Q: A tryptophan on a helix marks the binding site of this target, an NADH-quinone oxidoreductase from the FCB group of bacteria. How does a 66-residue minibinder meet it?

The target sequence is: MIDGIKEQKDPNFYIDDIKERFGEKILDTAHPRQSRIYILVDKKDAPEIVKYIFYEYAGRHSISSGVDTPDGVEILYHMALDNQRDIFINVKTLVPREDFRIESIGKDIPAFEWIEREIHELFGVEFVGHPDIRHLLLADDWPEGKYPMRKDFRKDF

The starting binder is: SGILRRIHEILKRKVETSNIGEELRNYLRGKLEEISRLIEYMEDEEDVGEALRYLTIVAILIARHQ

Co-folded model of the target and the binder:
Amino acid sequence: MIDGIKEQKDPNFYIDDIKERFGEKILDTAHPRQSRIYILVDKKDAPEIVKYIFYEYAGRHSISSGVDTPDGVEILYHMALDNQRDIFINVKTLVPREDFRIESIGKDIPAFEWIEREIHELFGVEFVGHPDIRHLLLADDWPEGKYPMRKDFRKDF
Amino acid sequence: SGILRRIHEILKRKVETSNIGEELRNYLRGKLEEISRLIEYMEDEEDVGEALRYLTIVAILIARHQ
């Protein structure tokens, strides 16, 4: 027998564990392919679930993004499981336009500070409790209320 | 795709040579490394779109902060 052959865990292992621990907070899941897991949650639960992946699965925050939609900004947290070869757990949530804020993960985990500044700067989402929320990525004189990645942005010239 | 890898290489050089702050440079270095992993593991058209969007964000941040 050849020693050292490691099997990648079935992505359903992670889906099942997350559903067991978080129950009805998990609004939807998808596993469209071997390397990708998508988990839809309400914004009030997204920080807790992302932190669970960070600590319990030793997940690395890879990258995150915002997408401006009619209902608000969708945030997608890409969490890489480096010990599981190419598995990404993607936590998706909507920050509704009528309550345009979400709890900061960066207040507890430094790896999220810069991405939260980026999303705030580009989309206007407020990250509640963020230790250093400012427009470091845009010029200091950038107009308040002008967010370059939102659909209602117009660059006046 | 080869085009995305080429854009990534161009942006990697721009991050190192542009007149931007060192904190932003370090952030963009890390972001480009993660984008490289996403490009390596692309499987479909949605992955390509994501990678291109992330590369575009890097270009925007360099241009606005130098």

A: The binder's second and third helices lie across the target's W114 helix and the neighbouring strands. All structures and binding effects here are computed predictions, with no laboratory measurement behind them. Each mutant is compared with the baseline, the best design so far.

Q: What does G30E+Y54N do? Binder G30 has no steady contact, while Y54 packs on target I63 and S65 and hydrogen-bonds to S65 and H78.

A: It scores above the starting design and becomes the baseline. E30 finds no steady partner, and N54 keeps only the I63 packing. Binder E50 now bonds to target S65, and binder I57 reaches target E118 and L122. Removing the bulky ring may let the helix settle, but neither mutation is tested alone.

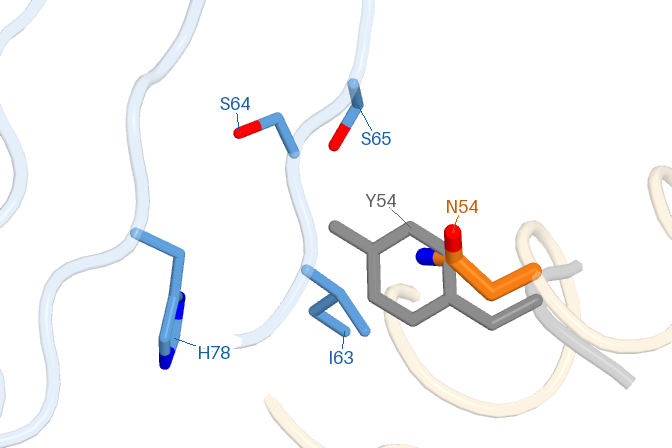
Y54N beside target I63, S64, S65 and H78, with the old side chain gray, the new one orange and target residues blue. Throughout, dashed lines are the polar contacts of just the one model drawn; the text counts only contacts that most of the models share.

Q: What about Y27F? The binder's tyrosine packs on target W114 and hydrogen-bonds to E118.

A: This mutant scores below the baseline. Phenylalanine still lies against W114 but has no hydroxyl to offer E118, so the missing bond is the likely cost.

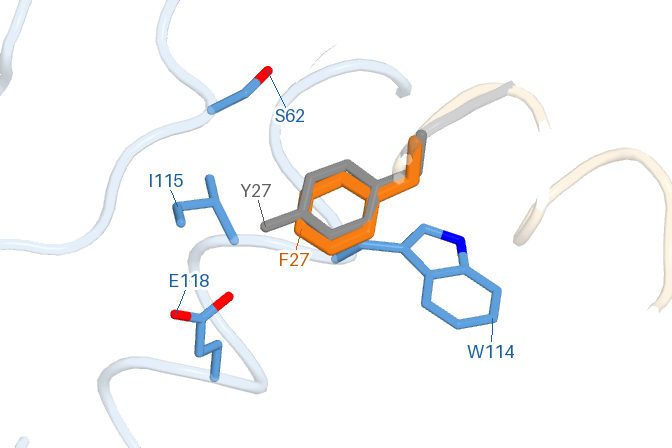
Y27F near target W114, I115 and E118, with the old binder overlaid on the new pose.

Q: Binder R37 sits near the like charge of target R60. How does R37T fare?

A: Its score falls below the baseline. Threonine only grazes target F88. Relieving repulsion would normally help, so the contacts leave this unexplained, though threonine is a poorer helix former than arginine.

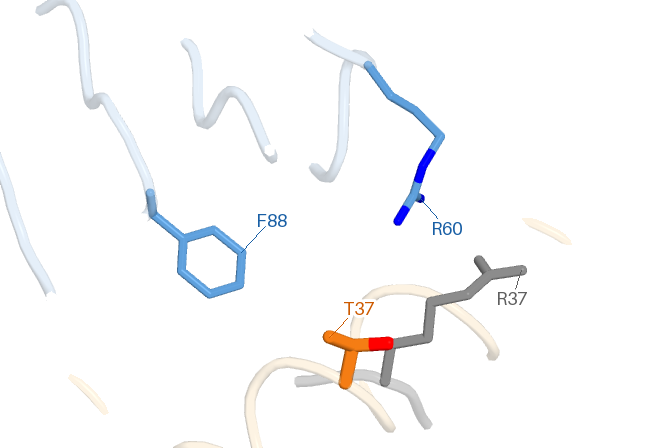
R37T with target R60 and F88.

Q: And Q66H, at the binder's C-terminus, where glutamine has no steady target contact?

A: It scores below the baseline. Histidine finds no partner either, but nearby binder R64 and H65 lose their polar links to target E121. Any effect is probably indirect.

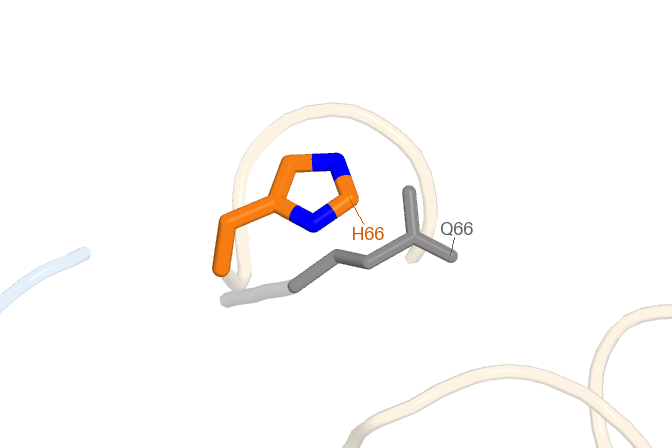
Q66H with the old binder overlaid on the new pose and no target residue close enough to draw.

Q: Take E43S+L61F. Binder loop residue E43 hydrogen-bonds to target S35 near the like-charged D86, and L61 packs on target E118.

A: The pair scores below the baseline. S43 makes a backbone hydrogen bond with target R33 instead, F61 moves onto target L137, and the links to target E121 disappear again. Either mutation could be responsible.

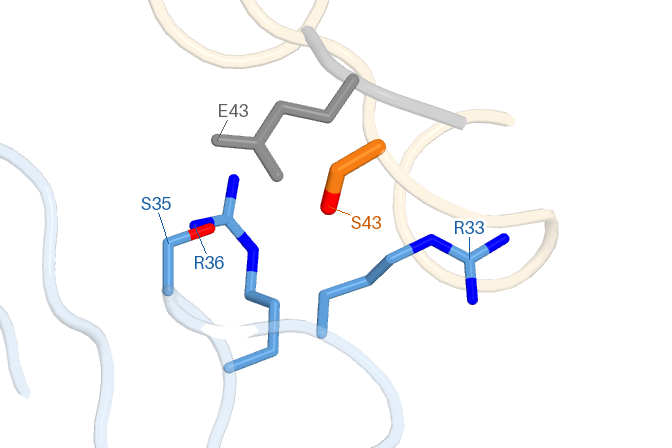
E43S beside target R33, S35 and R36.

Q: Binder E50, in the third helix, hydrogen-bonds to target S65. What happens with E50N?

A: It scores about level with the baseline, which stays. Asparagine keeps the bond and adds packing on target I63, suggesting that the charge is dispensable in this pose.

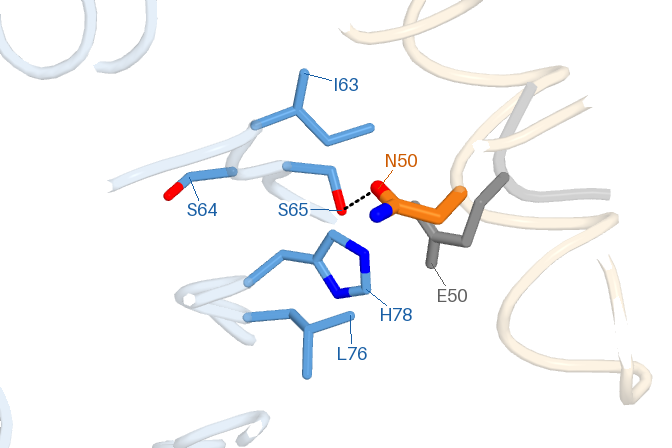
E50N among target I63, S64, S65, L76 and H78.

Q: What does I57F do, where the binder's isoleucine packs on target E118 and L122?

A: The score is essentially unchanged, and I57 stays. The ring reaches target L122, F123 and M149 but leaves E118. There appears to be room for it, though the added hydrophobic contact brings no predicted gain.

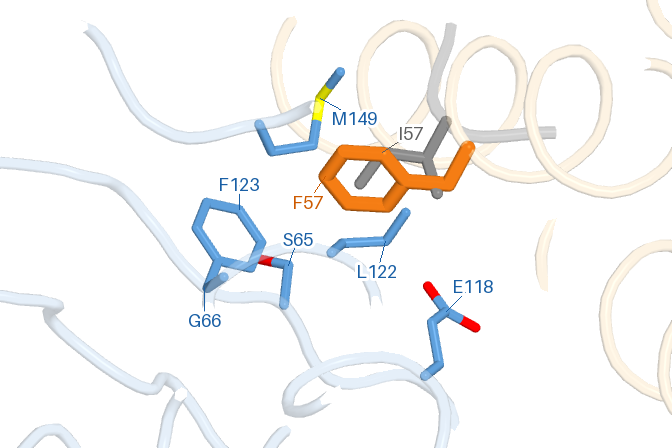
I57F near target E118, L122, F123 and M149.

Q: How does Y27W compare with the binder tyrosine's hold on target W114 and E118?

A: Tryptophan scores below the baseline. It packs on W114 and also target I115, but makes no hydrogen bond to E118, and binder R64 loses its salt bridge to target E121. A larger ring does not seem to make up for the hydroxyl.

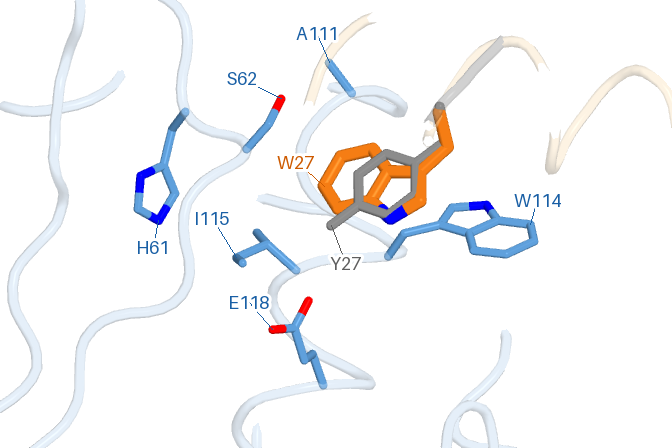
Y27W near target W114, I115 and E118, with the old binder overlaid on the new pose.

Q: And Y27V, replacing that same tyrosine?

A: Valine also scores below the baseline. It still touches target W114 and cannot bond to E118. All three replacements keep the tryptophan contact and lose the hydrogen bond, which points to that bond as tyrosine's advantage.

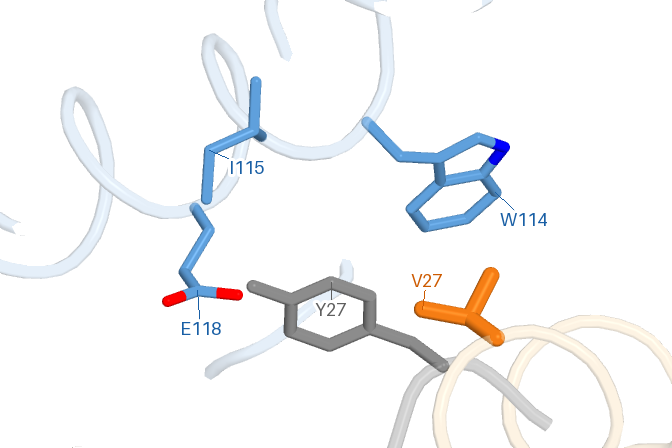
Y27V beside target W114, I115 and E118.

Q: What about I57A, changing the binder isoleucine that rests on target E118 and L122?

A: This one scores above the baseline and replaces it. Alanine only brushes target E118, L122 and M149, while binder K31 gains packing on E118, and binder E34 and E50 on target I63. Since phenylalanine is tolerated, simple crowding is an incomplete explanation. Alanine's preference for helices may help, along with a closer fit for its neighbours.

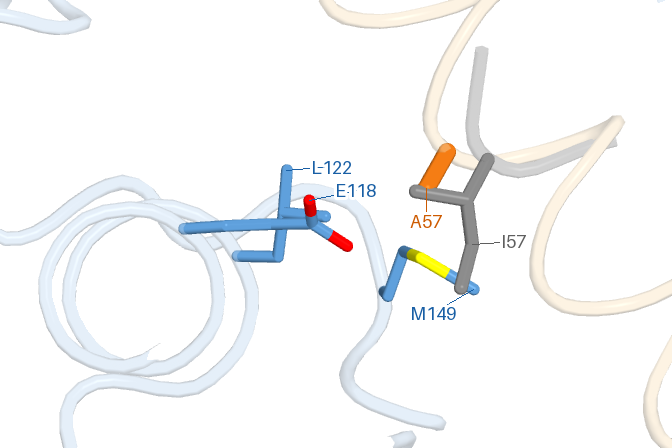
I57A with target E118, L122 and M149.

Q: Binder E50 now packs on target I63 as well as bonding to S65. How does E50L do?

A: It comes out above the baseline and is carried forward. Leucine gives up the hydrogen bond and packs on target I63, L76 and H78, while binder R64 gains a backbone bond to target A139. This largely nonpolar strand surface plausibly suits leucine better than glutamate or asparagine.

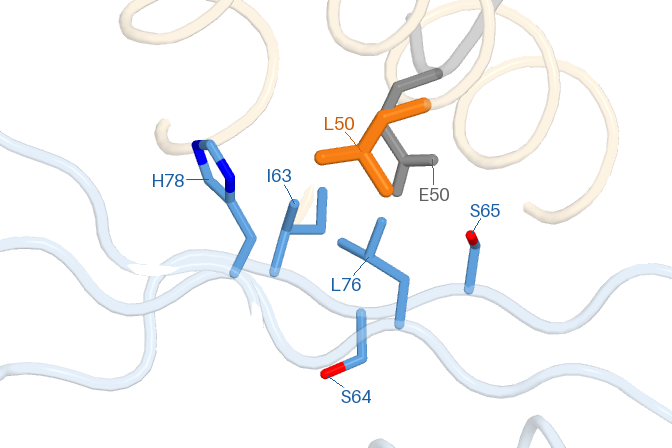
E50L among target I63, S64, S65, L76 and H78.

Q: Consider E34F+N54Y. Binder E34 forms a salt bridge with target R60, bonds to S62 and packs on S62 and I63. Binder N54 touches target I63 and bonds to the S64 backbone.

A: The mutant scores far below the baseline. The pose shifts, with F34 on target I63, H78, A80 and F88, and Y54 adding a bond to target S65. The R60 bridge is gone, and binder L50 loses target I63 and L76. The two rings may compete for space around I63, but their effects cannot be separated.

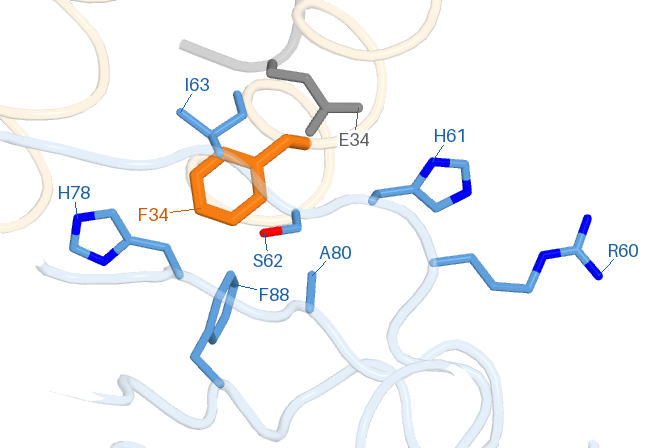
E34F near target R60, S62, I63, H78, A80 and F88.

Q: What of I35Y+I60L? Binder I35 makes only faint contact with target I63, and I60 packs on target P148 and M149.

A: Together they score far below the baseline. Y35 packs on I63, but L60 has no steady contact, and binder L50 comes away from target I63 and H78. The tyrosine may displace useful packing, or the differently branched leucine may fit poorly.

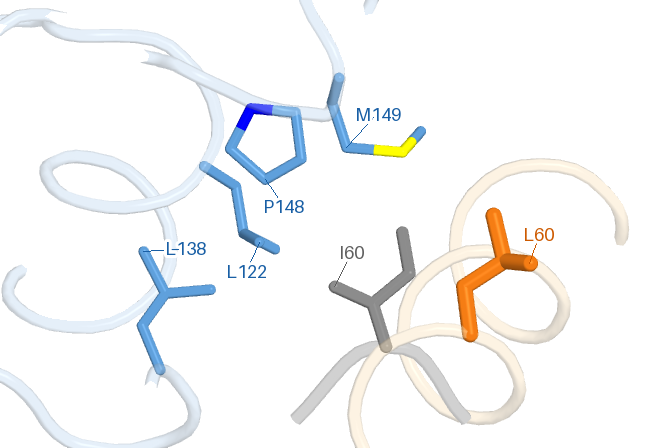
I60L with target L122, L138, P148 and M149.

Q: And I35T+L61S? Besides I35 skimming target I63, this involves binder L61, which now packs on target E118 and L137.

A: That scores below the baseline. T35 remains marginal, and S61 touches L137 and bonds to its backbone but leaves E118. Binder R64 loses its bond to target A139. Two small polar residues may weaken hydrophobic packing, possibly within the binder too.

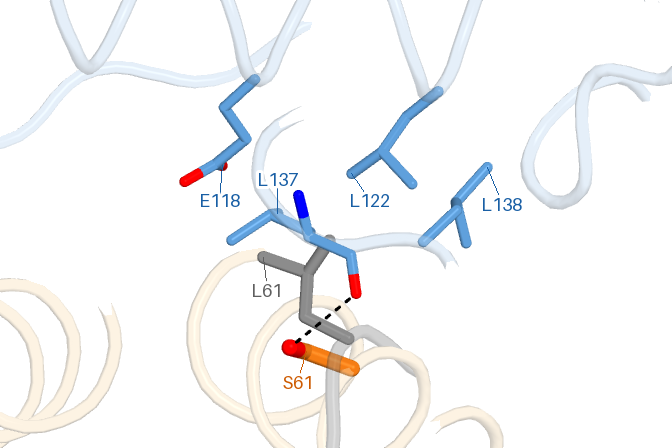
L61S beside target E118, L122, L137 and L138.

Q: What happens with E34F+L38M+L50E? Binder E34 holds target R60, S62 and I63, L38 grazes target H78, and L50 packs on target I63, L76 and H78.

A: The combination scores above the baseline and takes its place. The pose shifts, and F34 nestles among target H61, S62, I63, H78, M79, A80 and F88. M38 packs on target F88 and makes a backbone bond with R36. The restored E50 has new partners, forming a salt bridge with target R36 and a hydrogen bond with Y38.

E34F also appears in a mutant that falls far below its baseline, so its value seems to depend on its neighbours. No single mutation can take the credit here.

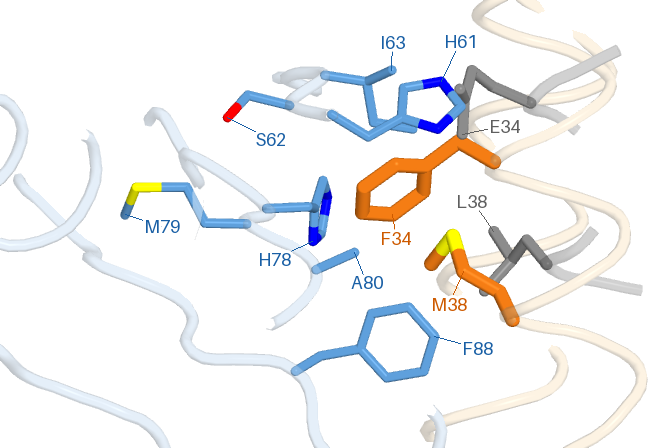
E34F and L38M near target H61, I63, H78, A80 and F88.

Q: How about E23F+R37D+M38E? Binder E23 packs on target W114. R37 now bonds to the backbone of target L81 and R85 and packs on R85 and F88, despite R85's like charge. M38 holds target R36 and F88.

A: The score drops far below the baseline. F23 still touches W114, and D37 forms a salt bridge with R85, but the backbone bonds at 37 and 38 vanish, as does binder E40's bridge to R85. Matching charges may be worth less than arginine's reach, and E38 puts a charge against the nonpolar F88. The blame cannot be divided among the three.

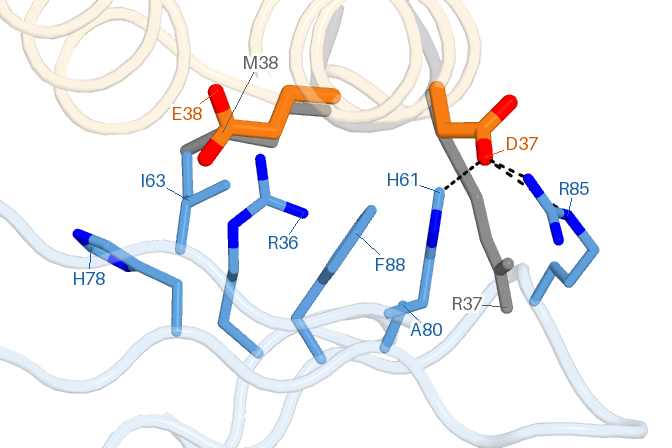
R37D and M38E near target R36, H78, R85 and F88.

Q: What does Y27R+E43H+D44N do? Binder Y27 packs on target W114, I115 and E118 and bonds to E118. In the binder's loop, E43 touches target R33 and bonds to S35, and D44 forms a salt bridge with R33.

A: It scores below the baseline. R27 keeps only W114 and does not pair with E118. H43 and N44 still touch R33, and H43 retains a bond to S35, but the R33 bridges from binder positions 44 and 46 are lost. Both the missing tyrosine and the less acidic loop could contribute.

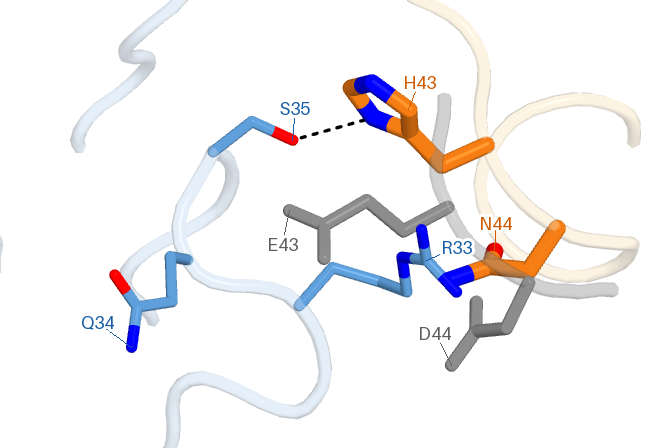
E43H and D44N beside target R33, Q34 and S35.

Q: And M38W+E46Y+N54S? Binder M38 packs on target F88 and bonds through the backbone with R36, E46 pairs with target R33, and N54 lightly touches the strand around target I63.

A: This mutant scores far below the baseline. W38 packs on target R36, H78 and F88 without the backbone bond, Y46 gives up the salt bridge for glancing contacts, and S54 only brushes I63. Binder E30 and K31 also lose their bonds with target H61 and S64. The tryptophan may wedge the surfaces apart, although it is not tested alone.

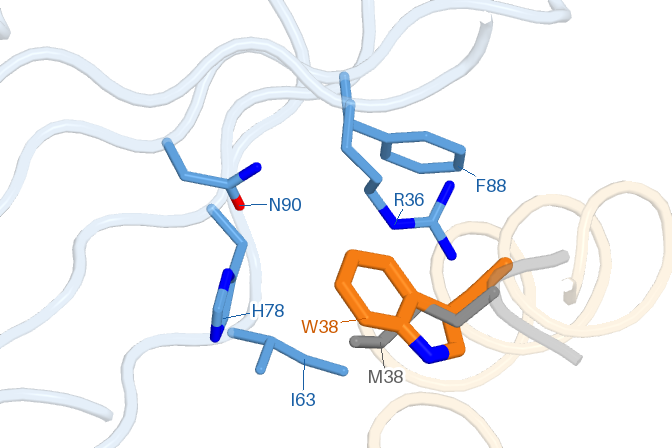
M38W among target R36, I63, H78, F88 and N90.

Q: Which design is best overall?

A: The one carrying G30E+E34F+L38M+Y54N+I57A, with position 50 back at its original glutamate. It scores far above the start, and its predicted interface is confident.

Its sequence is: SGILRRIHEILKRKVETSNIGEELRNYLREKLEFISRMIEYMEDEEDVGEALRNLTAVAILIARHQ

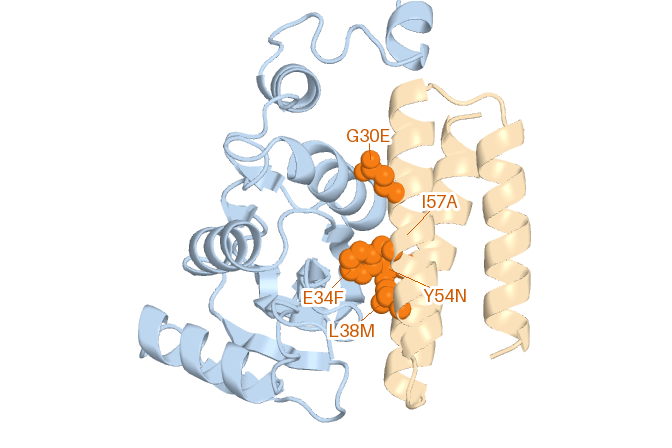
The whole final complex, with the target pale blue, the binder pale orange and side chains that differ from the start as orange spheres.

Q: What does this target want from a binder?

A: The predictions most clearly favor tyrosine at binder position 27, packing on target W114 while bonding to E118, which binder K31 also holds. On the strands, they favor F34 in the patch around target I63, H78, A80 and F88, in company with M38, E50 and N54. Binder R37 reaches the target backbone at L81 and R85, and Y41 packs alongside. Acidic side chains at binder 44, 46, 47 and 50 meet target R33 and R36, although leucine is favored at 50 when it faces target L76 instead. Further along, the predictions favor a small alanine at binder 57, nonpolar I60 and L61, and R64 and H65 against target E121.

They disfavor replacing Y27 or shortening R37. With less certainty, because these mutations come in groups, they also disfavor bulky rings at binder 35, 38 or 54, a charge at 38, and removing the acids that face target R33.